Client: The target is a helix-turn-helix DNA binding domain protein from Omegavirus: MSLTDRLAARRQYATLSNNGCATCKWLATRSNQERADIDAWIDAGLSLTPLHEECVAEGLPVGLSAFTGHVRKCHKR

The starting antibody Fv, numbered sequentially along its heavy (HC) and light (LC) chains, is: VH: EVQLVESGGGLVQPGGSLRLSCAASGYSISNSIMNWVRQAPGKGLEWVGMIIPRSGITRYNQKFKDRFTISVDKSKNTLYLQMNSLRAEDTAVYYCARDTELDDVLVMAYWGQGTLVTVSS VL: DIQMTQSPSSLSASVGDRVTITCRASKTVFGFLAWYQQKPGKAPKLLIYSASNLQSGVPSRFSGSGSGTDFTLTISSLQPEDFATYYCQQFFGRPWTFGQGTKVEIK

In silico complex, binder last:
Amino acid sequence: MSLTDRLAARRQYATLSNNGCATCKWLATRSNQERADIDAWIDAGLSLTPLHEECVAEGLPVGLSAFTGHVRKCHKR
Amino acid sequence: EVQLVESGGGLVQPGGSLRLSCAASGYSISNSIMNWVRQAPGKGLEWVGMIIPRSGITRYNQKFKDRFTISVDKSKNTLYLQMNSLRAEDTAVYYCARDTELDDVLVMAYWGQGTLVTVSS
Amino acid sequence: DIQMTQSPSSLSASVGDRVTITCRASKTVFGFLAWYQQKPGKAPKLLIYSASNLQSGVPSRFSGSGSGTDFTLTISSLQPEDFATYYCQQFFGRPWTFGQGTKVEIK
Repeated sequence: MSLTDRLAARRQYATLSNNGCATCKWLATRSNQERADIDAWIDAGLSLTPLHEECVAEGLPVGLSAFTGHVRKCHKR
Repeated sequence: EVQLVESGGGLVQPGGSLRLSCAASGYSISNSIMNWVRQAPGKGLEWVGMIIPRSGITRYNQKFKDRFTISVDKSKNTLYLQMNSLRAEDTAVYYCARDTELDDVLVMAYWGQGTLVTVSS
Repeated sequence: DIQMTQSPSSLSASVGDRVTITCRASKTVFGFLAWYQQKPGKAPKLLIYSASNLQSGVPSRFSGSGSGTDFTLTISSLQPEDFATYYCQQFFGRPWTFGQGTKVEIK
């Protein structure tokens, strides 16, 4: 089984286990403009560290590792 | 070992000012989010505010916004709370607390033992 | 602001009793709720995070449950060292807020 196949299987398991994405729940409480601004930052390829810090300042209760995981798994869905 | 030690509490007259310190050891303060929480005698806990030391971003419970200022000195690994225009109702034990990433959330897992501020004539 | 209301404000119980403390949020906090224990003259100690996850070093007689607005801390068999005040805290919406506390006294 190739590395590609093994990673695809791990991604599928992680997606099924991630029904409670904490960042997604928090983002649902933000305004449409705030979500659009966050999306634009990510789409511009800018560093996620300062974005995370600004979100934490606004109350995001999620650490950087989980925030980065949210961007990988959930952004543009 | 993570340790947080507050100091600078004491007796102060109404209208006075006081700066509290929270010396951190066992980690770099630049790698975490730091909070101040207070507790009036015989009362519950009240979040004062927070700082992100790497960027200097602060947020306050609006109750304290114009009187209290949170800052850090990264070279001393120390968090500060500057309190101005103190009132009797500011009498409390003041704690510093560090957010810790537990699983996917940030939560105040490490607390100092607190420093008492008494505001009276 | 999200208000956190604990019940009861105080209780007395015997060693070995099952103790239940409730916490209600005025708006959903999902699972972003913590429980702290505080003994007189000491700092709060984190017991439970994310509503039900036991912090390292906390005895298994402590458990938490609930989501949304209604949460419960349970001590399955009360011990003498559990004499303390317990606080819930939501960490979903700013400002972060605590319940008013529940004082547990041992008969």

Consultant: Every structure and outcome here comes from computation, not from measurement.

Client: What does the first step, HC D104G with LC N53T, do?

Consultant: Predicted affinity is higher, and this becomes the running best. HC 104 keeps its backbone hydrogen bond to target G63, which needs no side chain. LC 53 has no stable contact before or after, while LC F92 newly rests against target K25. Neither substitution can be credited alone.

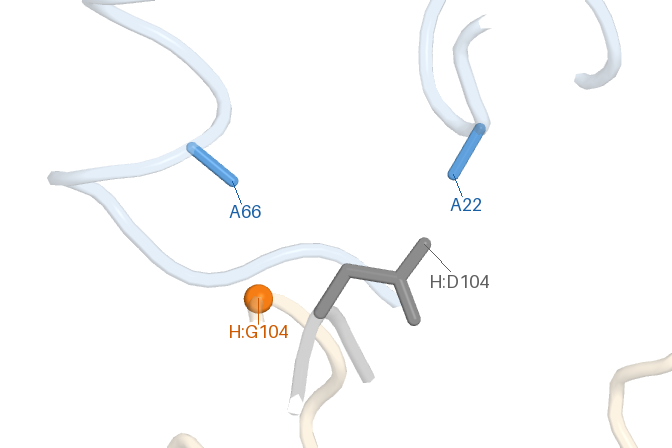
HC D104G near target A22 and A66, with the old side chain gray, the new residue orange and the target blue. Throughout, dashed lines are the polar contacts of just the one model drawn; the discussion ignores those that don't recur across predictions.

Client: How does HC R54K/L106F compare with that?

Consultant: It is computed to be strongly unfavorable. HC 54 loses its salt bridge to target E53, and HC S55, R59 and E101 also lose contacts. Leucine at HC 106 lies against target V56, P61, V62 and G63; phenylalanine reaches target H52 but stops packing against P61, keeping the backbone bond there. The ring may fit this hydrophobic patch poorly.

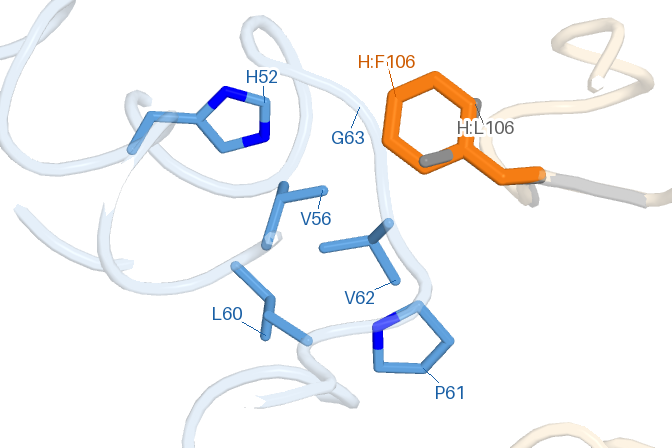
HC L106F among target H52, V56 and L60 to G63, with the old binder overlaid on the new pose.

Client: And HC S55N/I57V?

Consultant: Predicted affinity is lower. Asparagine preserves the hydrogen bond to target E53, but the shorter valine gives up packing against E53 and only grazes target A57. That loss may outweigh a new contact between HC I52 and target A57.

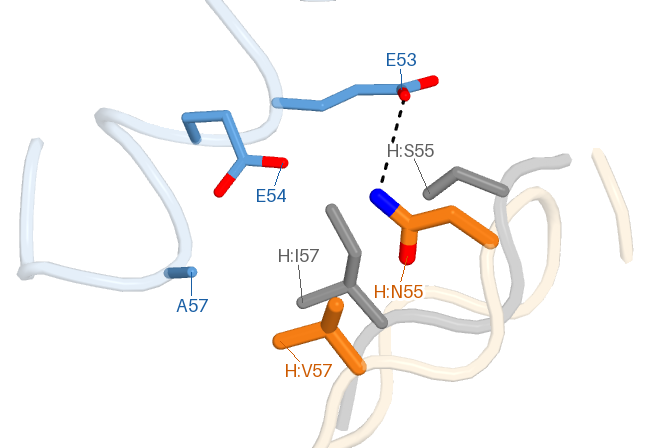
HC S55N/I57V beside target E53, E54 and A57.

Client: What about HC D99I with LC G31E?

Consultant: The pair is computed to be favorable and joins the running best. Where glycine had no lasting contact, LC E31 forms a salt bridge to K25 on a target helix. That charge pairing plausibly explains the gain, since HC 99 stays off the target and HC I33, R59 and E101 lose contacts, although the step does not isolate it.

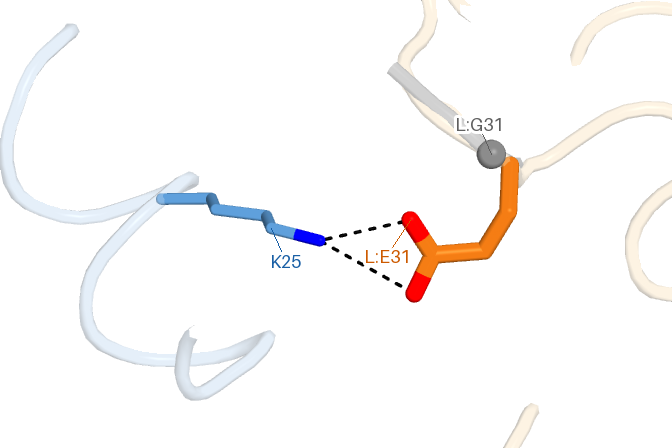
LC G31E with target K25.

Client: What happens with HC S55K/L106Y?

Consultant: Predicted affinity is lower than for the running best. Lysine loses serine's faint contact with target E53, and HC I52 shifts from E53 to target V56 and A57. Tyrosine retains leucine's contacts and adds target H52, so touching more residues need not mean a better fit.

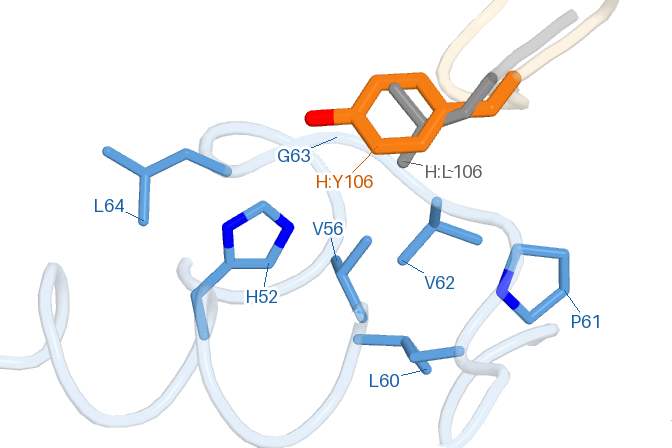
HC L106Y among target H52, V56 and L60 to L64.

Client: And HC G104S/L106R?

Consultant: Predicted affinity is much lower. The backbone bonds to target G63 and P61 survive, but HC 106 no longer lies against target V56. Placing a charge on that nonpolar surface is probably costly, though the serine may contribute too.

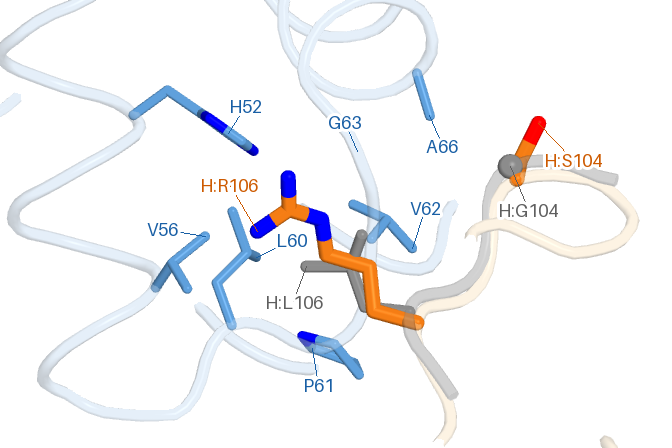
HC G104S/L106R with target H52, V56, L60 to G63 and A66.

Client: How does HC G104R/V105P fare?

Consultant: It is computed to be highly unfavorable. HC 104 loses its backbone bond to target G63, and HC 105 loses a light touch on target V62. Proline's rigidity or arginine's bulk may distort the CDR-H3 loop, and added contacts from HC I52 and R59 do not compensate.

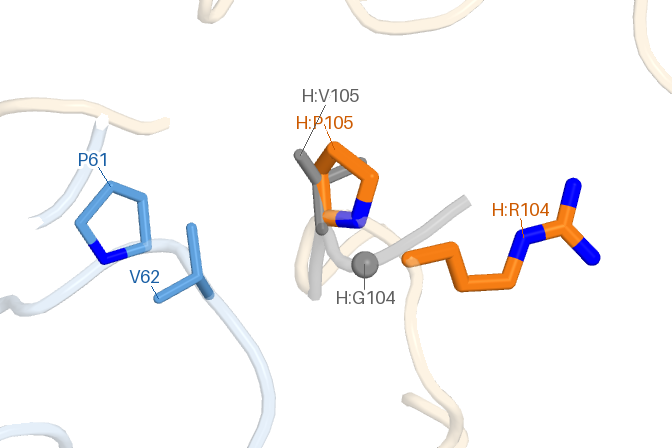
HC G104R/V105P beside target P61 and V62.

Client: What comes of LC F91Y/R94H?

Consultant: Predicted affinity is about the same, so the running best stands. Either ring at LC 91 sits against target P61. Histidine at LC 94 stays against target G59, with its hydrogen bond going to the backbone of target A57 instead of V56, apparently an even trade.

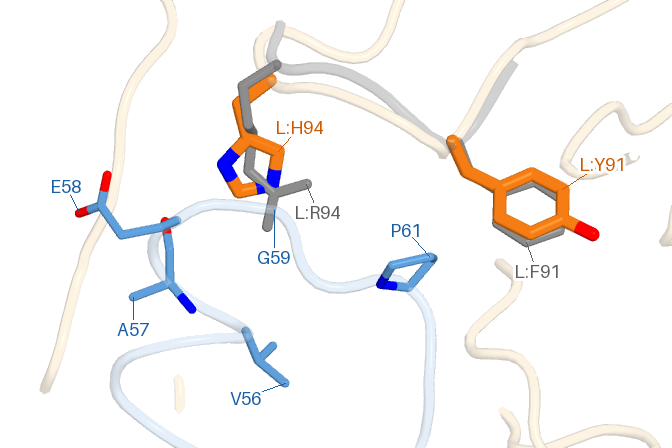
LC F91Y/R94H with target V56 to G59 and P61.

Client: And HC I33L/G104S/L106I with LC R94K?

Consultant: This step is computed to be unfavorable. HC 106 stops packing against target G63, and LC 94 leaves target G59, while HC 33 and 104 keep their contacts. Isoleucine branches closer to the backbone than leucine, so shape may matter as well as hydrophobicity, but the cause could lie with any of the four.

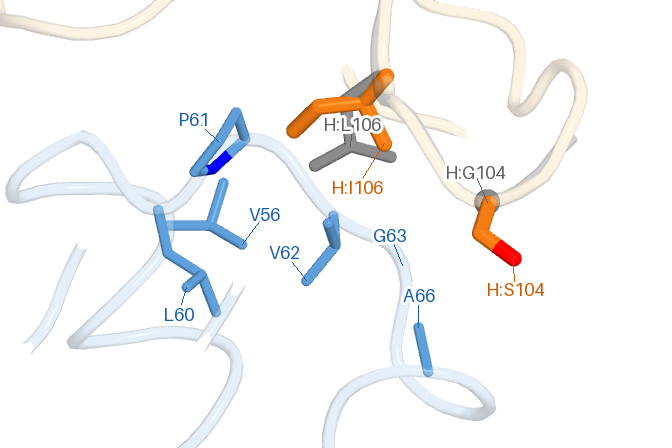
HC G104S/L106I with target V56, L60 to G63 and A66.

Client: What about HC P53V/I99D/E101D with LC R94Y?

Consultant: Predicted affinity is essentially unchanged, and none is carried forward. Tyrosine keeps the bond to the backbone of target V56 and spreads over target A57, E58 and G59. The shorter HC D101 only brushes target G63 and L64, while HC 53 and 99 have no stable contacts. Gains and losses may cancel.

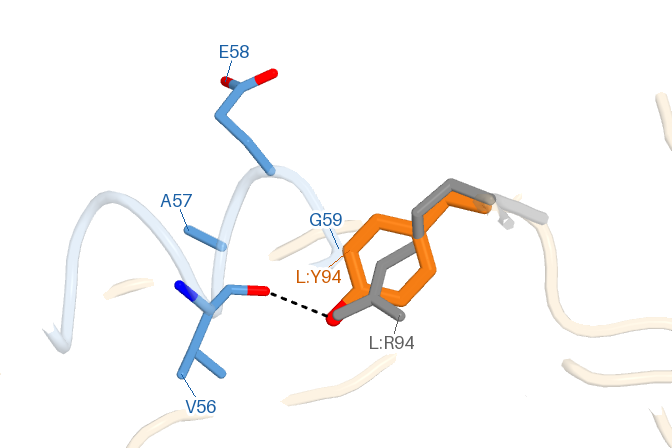
LC R94Y beside target V56 to G59.

Client: What does HC R59T with LC E31Y give?

Consultant: Lower predicted affinity. The salt bridges from HC 59 to target E58 and from LC 31 to target K25 both disappear. Threonine bonds to the backbone of target A57, and tyrosine skims target G20, A22 and K25, but these neutral groups seem poor replacements for paired charges.

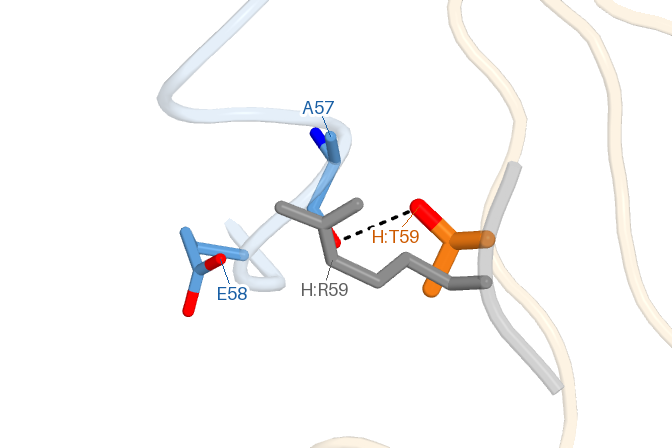
HC R59T with target A57 and E58.

Client: And HC S55K/R59D with LC F30L/F92H?

Consultant: Predicted affinity is far lower. Aspartate at HC 59 removes the salt bridge to target E58 and may repel that acidic stretch. LC F92 covers target K25, W26 and T29, whereas the smaller, more polar histidine holds only T29. LC 30 and HC 55 keep their contacts, making them less likely causes.

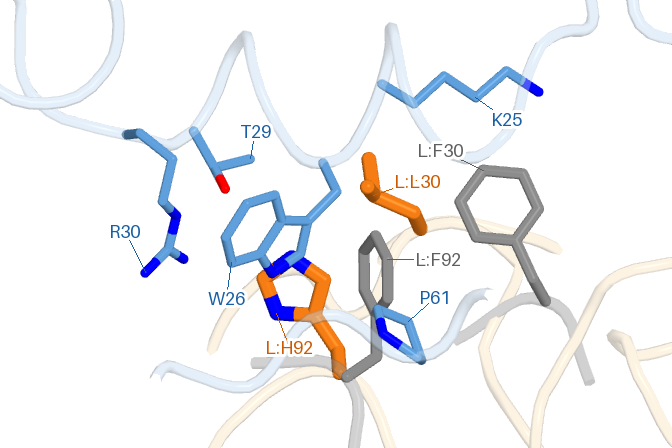
LC F30L/F92H with target K25, W26, T29, R30 and P61.

Client: How about HC S30D/N31D/I57F with LC F30N?

Consultant: The set is computed to be unfavorable, and the contacts do not explain why. HC F57 packs more fully against target E53 and E54, LC N30 still meets target K25, and neither aspartate has a stable contact.

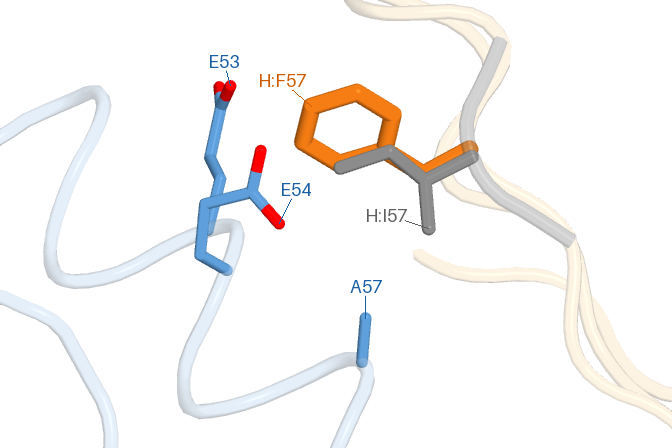
HC I57F beside target E53, E54 and A57.

Client: What is the result of HC G104P with LC F92W?

Consultant: Predicted affinity is lower. Tryptophan keeps phenylalanine's contacts and adds target P61. Proline retains the backbone bond to target G63, but HC L106 stops packing there, perhaps because the stiffer loop seats it differently.

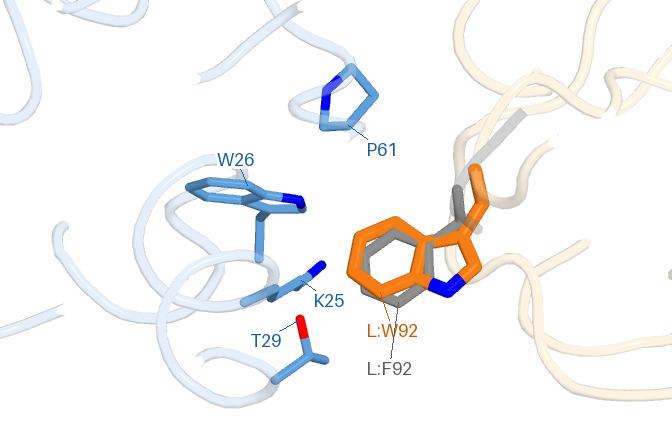
LC F92W with target K25, W26, T29 and P61.

Client: And HC R54H with LC R94K?

Consultant: This is computed to be roughly neutral, leaving the running best in place. Histidine hydrogen-bonds to target E53, which arginine only grazes in the running best. Lysine keeps the bond to the backbone of target V56 but loses target G59, so the effects may offset each other.

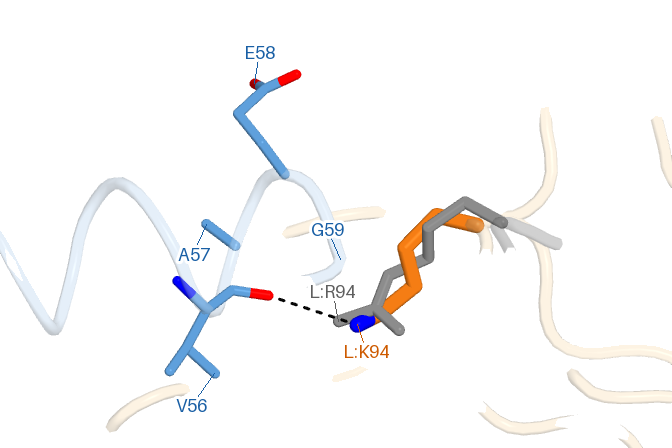
LC R94K beside target V56 to G59.

Client: What about HC P53V/T100S/E101D with LC F91Y?

Consultant: Predicted affinity is higher, making this the running best. HC I52 gains packing against target V56 and A57, LC Y91 stays on target P61, and HC D101 lightly touches target G63 and L64. HC 53 and 100 have no stable contacts, so the benefit may come through loop shape. Only HC T100S is absent from the earlier neutral steps, but the different combinations prevent crediting it alone.

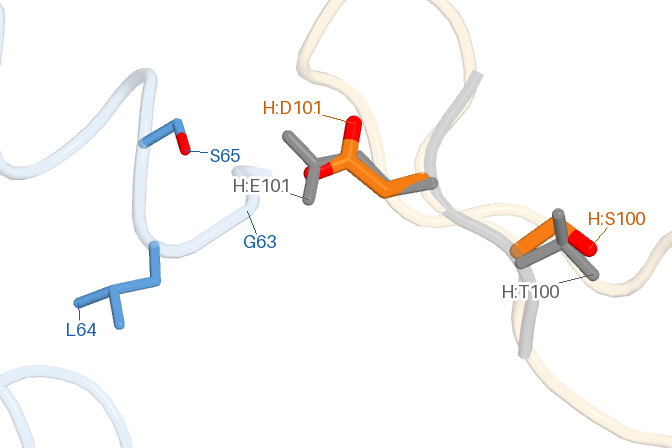
HC T100S/E101D near target G63, L64 and S65.

Client: And HC G104D with LC E31G/T53N/Y91F?

Consultant: Restoring these starting residues is computed to be unfavorable. HC D104 keeps its backbone bond and adds contact with target A66, while contacts at LC 53 and 91 are unchanged. LC 31 loses its salt bridge to target K25, the likeliest cause given the other steps at that position.

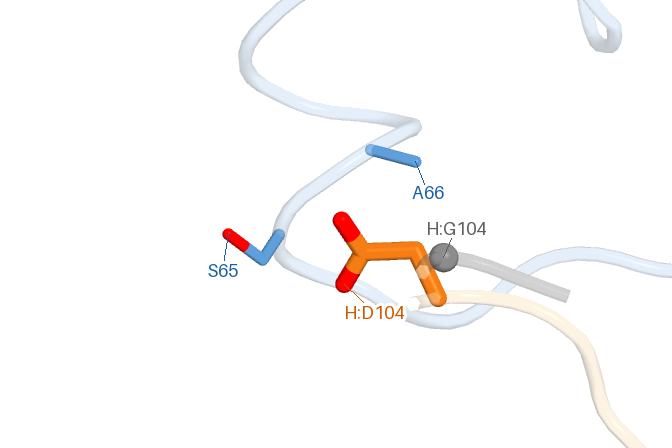
HC G104D near target S65 and A66.

Client: Which design is best overall?

Consultant: The one carrying HC P53V/D99I/T100S/E101D/D104G and LC G31E/N53T/F91Y. Its predicted affinity is much higher than the starting design's, and its interface is modelled with confidence. Its sequence is: VH: EVQLVESGGGLVQPGGSLRLSCAASGYSISNSIMNWVRQAPGKGLEWVGMIIVRSGITRYNQKFKDRFTISVDKSKNTLYLQMNSLRAEDTAVYYCARISDLDGVLVMAYWGQGTLVTVSS VL: DIQMTQSPSSLSASVGDRVTITCRASKTVFEFLAWYQQKPGKAPKLLIYSASTLQSGVPSRFSGSGSGTDFTLTISSLQPEDFATYYCQQYFGRPWTFGQGTKVEIK

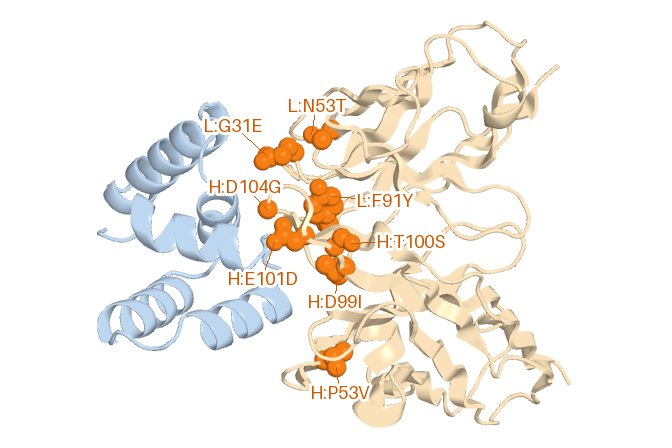
The whole final complex, with the target pale blue, the binder pale orange and side chains that differ from the start as orange spheres.

Client: So what does this target want from a binder?

Consultant: The predictions favor a close fit to the target's P61 to G63 loop, with backbone hydrogen bonds from HC G104 and L106 and aromatic rings at LC 32 and 91 against target P61. On the target's helices, they favor hydrophobic packing from HC I52 around V56 and from LC F92 over K25, W26 and T29. Complementary charges complete the site: LC E31 with target K25, HC R59 with target E58, and HC R54 with target E53, where histidine may also serve. LC 94 appears to accept several side chains that can hydrogen-bond to the target backbone.

They argue against aromatic, charged or beta-branched replacements for HC L106, proline at HC 104 or 105, histidine at LC 92, and losing the salt bridges to target K25 and E58. Since every step combines substitutions, each of these preferences is an inference.